Mutating a helical minibinder against MntR

The target is the transcriptional regulator MntR from Bacillota.

Target sequence: MDKIKESGENYLETILILMEKKGSVRSVDIVEELGYSKSSVSRGVNLLKEKGYIEIDSDGYISFTKDGDQAVKRIYERHRILTDFLISLGVPKSVAEDDACKIEHVISEKTMDIIKGMMSK

Starting binder sequence: LSEYAREIVEYYGAEELENFRRRRRRRMRERSEDEELLDMFADDDPEFAEELRERLRRRRRRQ

Predicted structure:
């Protein structure tokens, strides 16, 4: 199973936000949002396509595959669970949200499953 | 088209998407495009990753 890194998840998250804002997304929209060069964005987007998270049609419009959709949902679920877990330990909400953001992209699935189980009690 | 964005807003709320945007802006303040590409390609294109490492070393020496 190919594992996407934190920066790859950042691209997926960027695509999702742009779809919400604009209704459709091409690489130029990502260039404008991130402020990166066209070549950098092209490489990042093509890697996500090669890994099976997105498709790009003949006009350049980006869409999520089924795997891409699942990846985005998992990112948001992990963020929510981690934030609530940290708050349950006494971490202030704003600190918990910041720390969850740092952790959510690198934490193992085993650790997340344990935390999710603890929060389900 | 953007069914997932609507689903997330309806389930988690608009506040959650704004928190997400805020976190991304913080991350982008601390990371250059070459650092992000390095993170993405380190395991998938080792030769490109090494070129990116060299670029980052050269930029640090100029500072």
């Amino acid at each position: 199973m190919d594992k996407i890194k934190e920066s790859g998840e950042n691209y997926l998250e960027t695509i999702l936000i742009l779809m919400e804002k604009k209704g459709s997304v091409r690489s130029v929209d990502i260039v404008e949002e991130l402020g990166y060069s066209k070549s950098s964005v092209s490489r990042g987007v093509n890697l996500l396509k090669e890994k099976g998270y997105i498709e790009i049609d003949s006009d350049g419009y980006i869409s999520f595959t089924k795997d891409g959709d699942q990846a985005v949902k998992r990112i948001y679920e992990r963020h929510r669970i981690l934030t609530d877990f940290l708050i349950s330990l006494g971490v202030p909400k704003s600190v918990a949200e910041d720390d969850a953001c740092k952790i959510e992209h690198v934490i193992s699935e085993k650790t997340m499953d344990i935390i999710k189980g603890m929060m389900s009690k | 088209l953007s069914e997932y964005a609507r689903e997330i807003v309806e389930y988690y709320g608009a506040e959650e998407l704004e928190n997400f945007r805020r976190r991304r802006r913080r991350r982008m303040r601390e990371r250059s495009e070459d650092e992000e590409l390095l993170d993405m390609f380190a395991d998938d294109d080792p030769e490109f990753a090494e070129e990116l490492r060299e670029r980052l070393r050269r930029r640090r020496r100029r500072q």

Every structure here is predicted, and every binding outcome is computed from those structures rather than measured.

Introduced into this binder in round 1, F48Y is predicted to be a neutral change for binding. It adds a hydroxyl to a ring in helix 4, but neither version settles reliably on the target, so there are no contacts to compare. The starting design remains the running best.

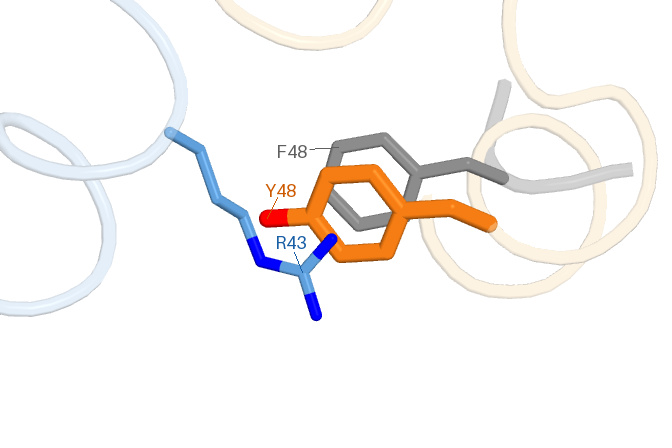
F48Y near target R43, with the old side chain gray, the new one orange and target residues blue. Dashes in these pictures mark polar contacts in a single prediction; a bond that most other predictions lack is treated as absent in the text.

Round 2 brings Y12F+R21A+E36A+D43E: no appreciable change in predicted binding. These mutations, spread over helices 1, 2 and 3 and a loop, leave the binder's placement uncertain, and none is kept.

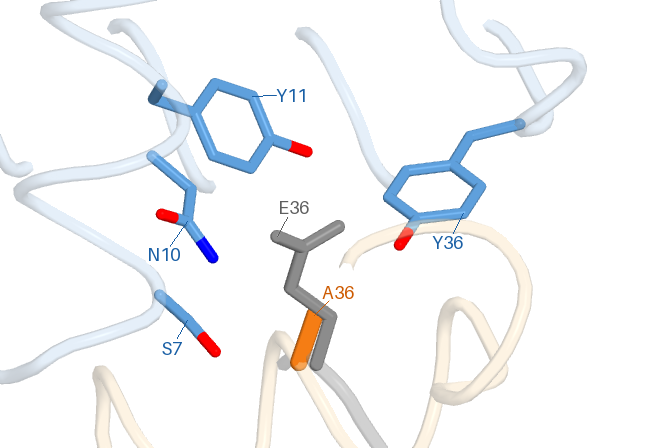
E36A with target S7, N10, Y11 and Y36.

In round 3, E36N is predicted, relative to the running best, to be beneficial for binding. The binder now takes a defined position, with N36 in helix 3 hydrogen bonding to target S7 and Y36, including a backbone bond to S7. A short, neutral amide plausibly fits these partners better than glutamate, and offers bonds that alanine cannot. E36N is carried forward.

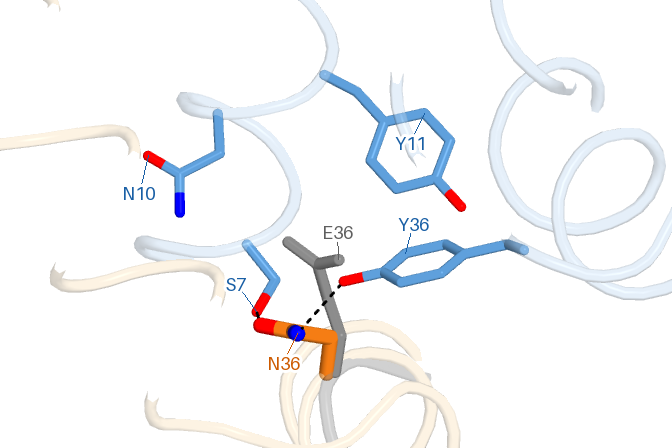
E36N with target S7, N10, Y11 and Y36.

Once N19D is introduced in round 4, the modelled binder becomes neither tighter nor weaker. N19 in helix 2 has no lasting partner, and aspartate puts a negative charge near target E97, apparently at little cost. The mutation is not kept.

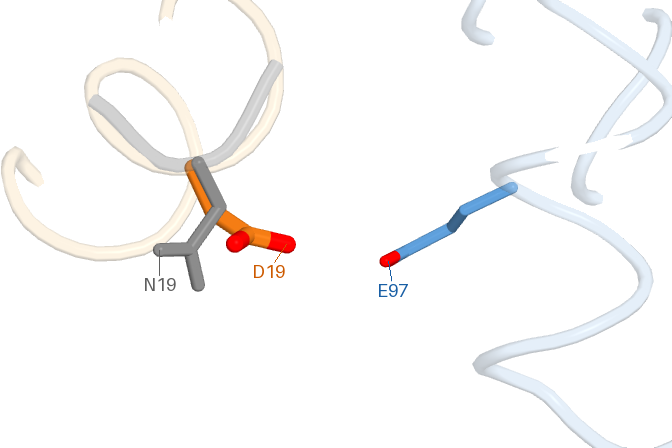
N19D with target E97.

If the binder is edited by L37I, as in round 5, it is expected to bind far less strongly. L37 in helix 3 rests against target S40, whereas the isoleucine variant cannot be placed reliably. Branching next to the backbone may strain the helix or spoil a close fit. Leucine stays.

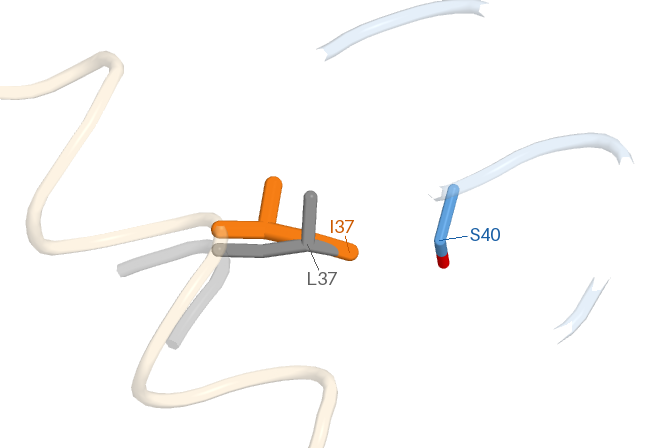
L37I with target S40.

Introduced in round 6, L37K+F48W is a predicted setback for binding. The new side chains still meet target S40 and R43, respectively. Binder D44 loses target L47, although binder Y4 and N36 gain contacts. A charge at 37 or a larger ring at 48 could be responsible, and both are dropped.

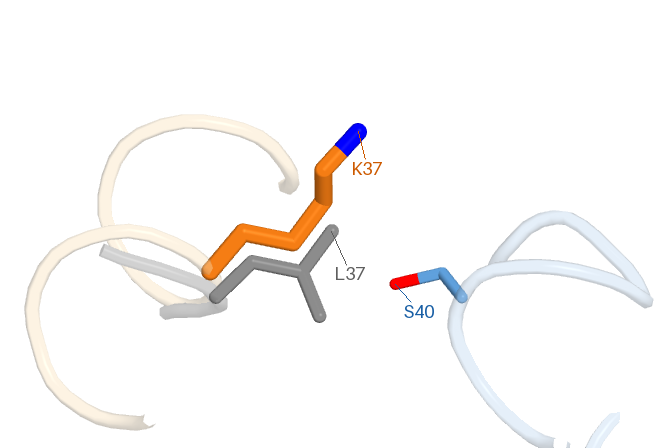
L37K with target S40.

Round 7 brings D45T: a worse binder in the prediction. Loop residue D45 only grazes target R43, and threonine has no steady partner. Contacts shift elsewhere too, with binder Y4 gaining target Y76 as binder L17 loses it. The negative charge near arginine may matter more than so light a touch suggests. D45 is retained.

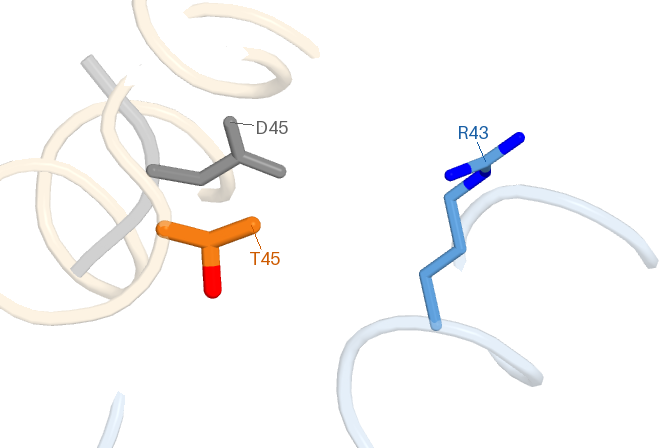
D45T with target R43.

In round 8, E33Y is predicted to be severely detrimental to binding relative to the running best. Binder E33 in helix 3 lies against target Y36 and S40 and hydrogen bonds to S37, its backbone and S40. With tyrosine, the binder has no dependable placement. A bulky ring probably cannot replace a carboxylate that accepts bonds from closely spaced donors, and glutamate stays.

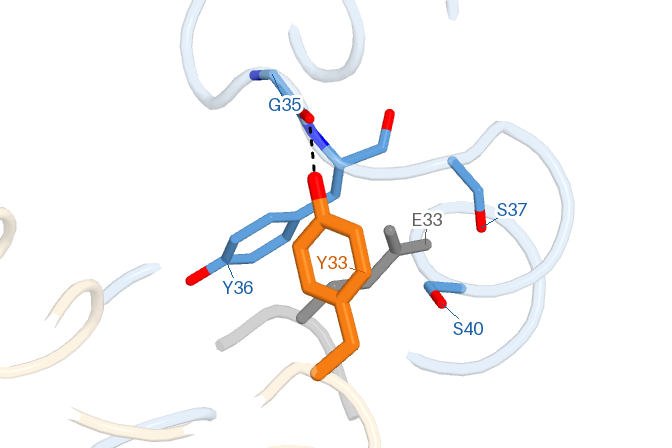
E33Y with target G35, Y36, S37 and S40.

Once R21Y is introduced in round 9, the design becomes a tighter binder in the model. R21 in helix 2 touches target I17, forms a salt bridge with E20 and hydrogen bonds to Y76. Tyrosine instead lies across target E13, T14, I17 and E33, hydrogen bonding to that E33, while binder E18 gains a salt bridge to target K21. A broad ring with a polar tip seems to suit this mixed surface. R21Y joins the running best.

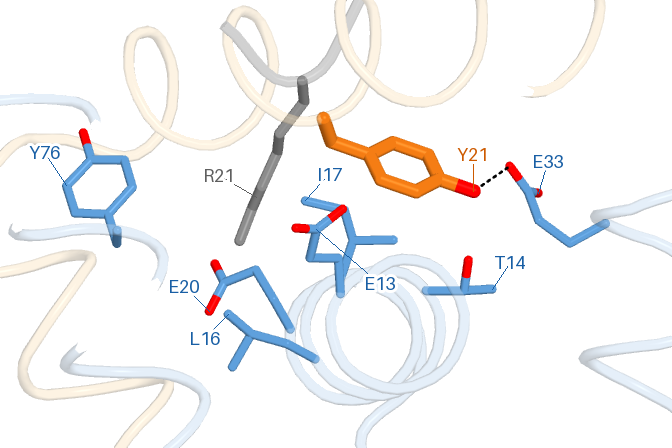
R21Y with target E13, T14, I17, E20, E33 and Y76.

If the binder is edited by L17F, as in round 10, it is expected to bind less strongly. L17 in helix 2 contacts target L16, I17 and Y76, of which phenylalanine keeps only I17. Binder F20, Y21 and R24 also lose contacts, suggesting that the ring is too large and displaces its neighbours. The mutation is discarded.

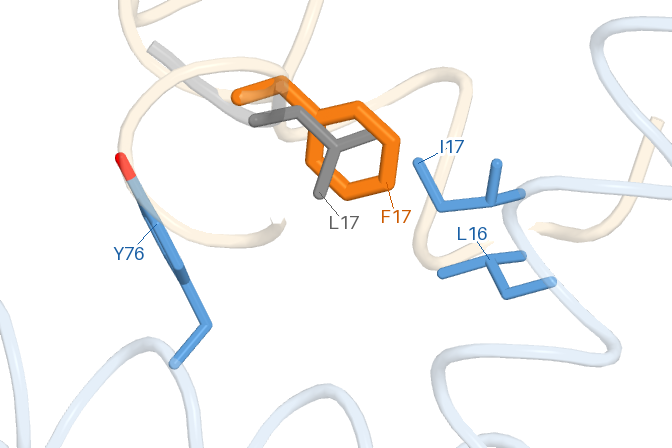
L17F with target L16, I17 and Y76.

Introduced in round 11, E16D is a neutral change for predicted binding. E16 in helix 2 forms salt bridges with target R80 and K93 but also sits near the like charge of E97. The shorter aspartate withdraws from all of them, so lost attraction and relieved repulsion may cancel. E16 remains.

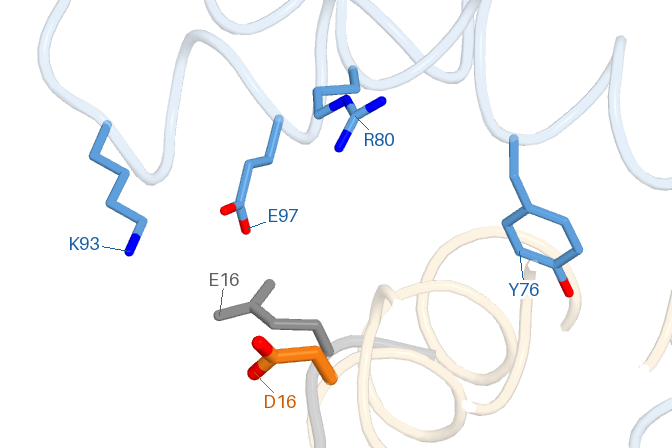
E16D with target Y76, R80, K93 and E97.

Round 12 brings Y4L+L17V+F20M+L37M: a better binder by prediction. In helix 1, L4 keeps the tyrosine's contacts with target D69 and K73 and adds the nonpolar L16, F64 and V72, natural partners for leucine. V17 retains only target Y76, M20 keeps target I75, Y76 and H79 but not E13, and M37 still meets target S40. Binder S2, A5 and E7 gain contacts as binder R24 and R25 lose some. Better seating of helix 1 may explain the gain, but no single mutation can be credited. All four are carried forward.

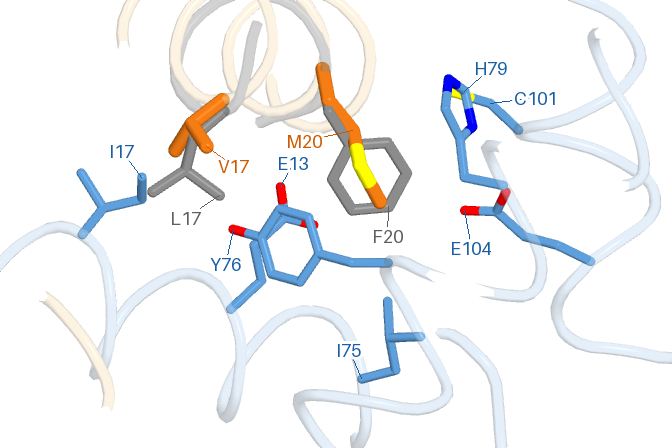
F20M and L17V with target E13, I17, I75, Y76 and H79.

In round 13, A5L is expected, relative to the running best, to be detrimental to binding. A5 in helix 1 fits against target L16 and E20, while leucine touches only L16. Binder S2, I8 and M20 lose contacts as well, as though the extra bulk props the helix away. Alanine stays.

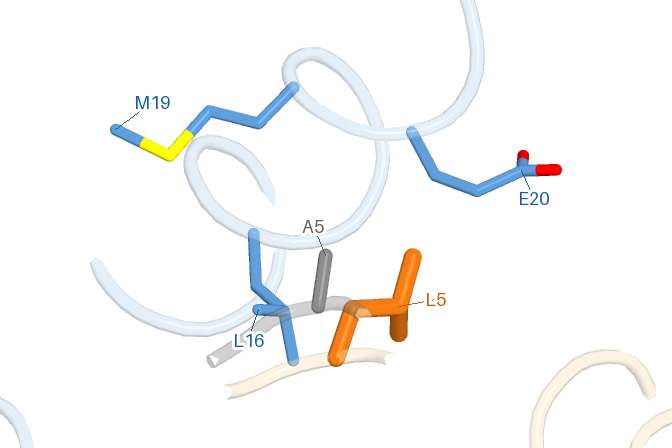
A5L with target L16, M19 and E20.

Once S2L is introduced in round 14, the modelled binder becomes weaker. S2, in the loop before helix 1, touches target M19, and leucine finds no steady partner. Serine may suit the start of the helix, and added hydrophobic surface evidently does not ensure packing. S2 is retained.

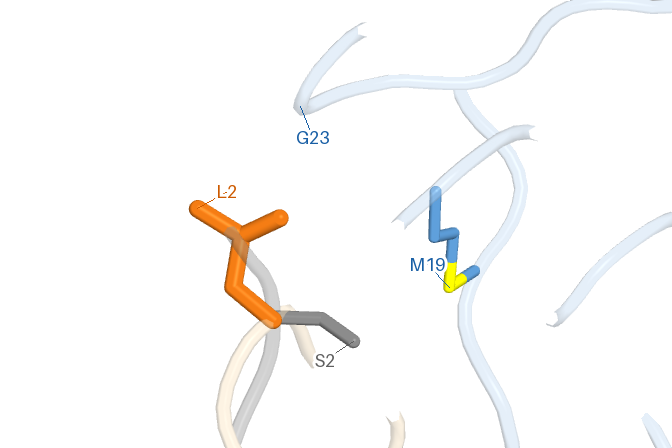
S2L with target M19 and G23.

If the binder is edited by S2Q+L4A+E7D+M20G, as in round 15, it is predicted to bind less strongly. Q2 still meets target M19, and D7 in helix 1 preserves the salt bridge to target K73. However, A4 no longer reaches target L16, F64 or V72, and G20 gives up target I75, Y76 and H79. Lost nonpolar packing is a likely cause, perhaps with glycine loosening helix 2, though the effects cannot be separated. None is kept.

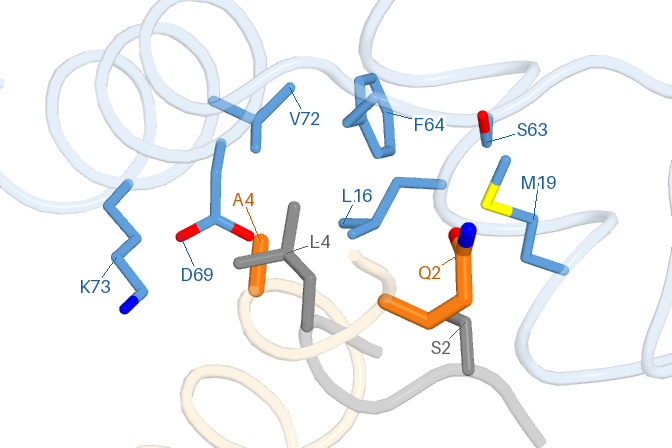
L4A and S2Q with target L16, M19, F64, D69, V72 and K73.

Introduced in round 16, A14L+F48Y is a predicted improvement for binding. A14 in helix 2 has no regular partner, whereas leucine reaches target E20. Y48 lies against target R43 as phenylalanine does. Binder R23 and R24 gain salt bridges to target E97 and E6, respectively, and binder Y21 hydrogen bonds to target T14, while some other helix 2 contacts disappear. F48Y alone is neutral in round 1, but that design has no settled placement, so the credit cannot go to A14L alone. Both are kept.

The overall best design carries Y4L+A14L+L17V+F20M+R21Y+E36N+L37M+F48Y. It has a confidently modelled interface and is predicted to bind far better than the start.

Final binder sequence: LSELAREIVEYYGLEEVENMYRRRRRRMRERSEDENMLDMFADDDPEYAEELRERLRRRRRRQ

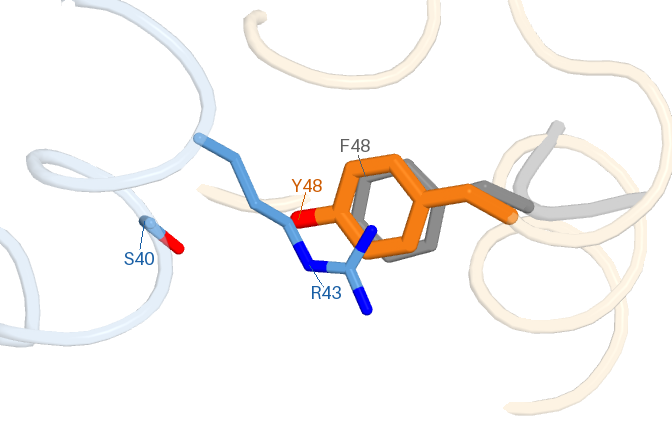
F48Y with target S40 and R43.



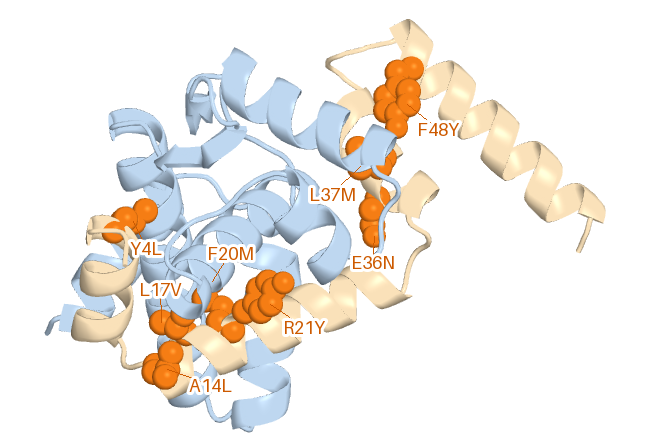
The final complex, with the target pale blue, the binder pale orange and side chains that differ from the start as orange spheres.

The predictions favor nonpolar side chains of matched size over target L16, F64, V72, I75 and Y76. In the binder, that means leucine at 4, a small residue at 5, a compact aliphatic residue at 17 and methionine at 20, supported by I8 and Y12. Tyrosine at 21 combines packing with hydrogen bonds to target T14 and E33. Binder R23, R24 and R27 pair with acidic target residues including E6, E9, E13 and E97, although these arginines are never varied.

Around helix 3, the predictions favor specific polar groups on the binder: glutamate at 33 for target S37 and S40, asparagine at 36 for target S7 and Y36, and aspartate at 45 near target R43. Leucine or methionine suits binder position 37, and binder M40 and F41 cover target G44 and L47. The models disfavor leucine at 2 or 5, phenylalanine at 17, threonine at 45 and, less certainly, trimming positions 4 and 20. Their largest penalties fall on tyrosine at 33 and isoleucine at 37.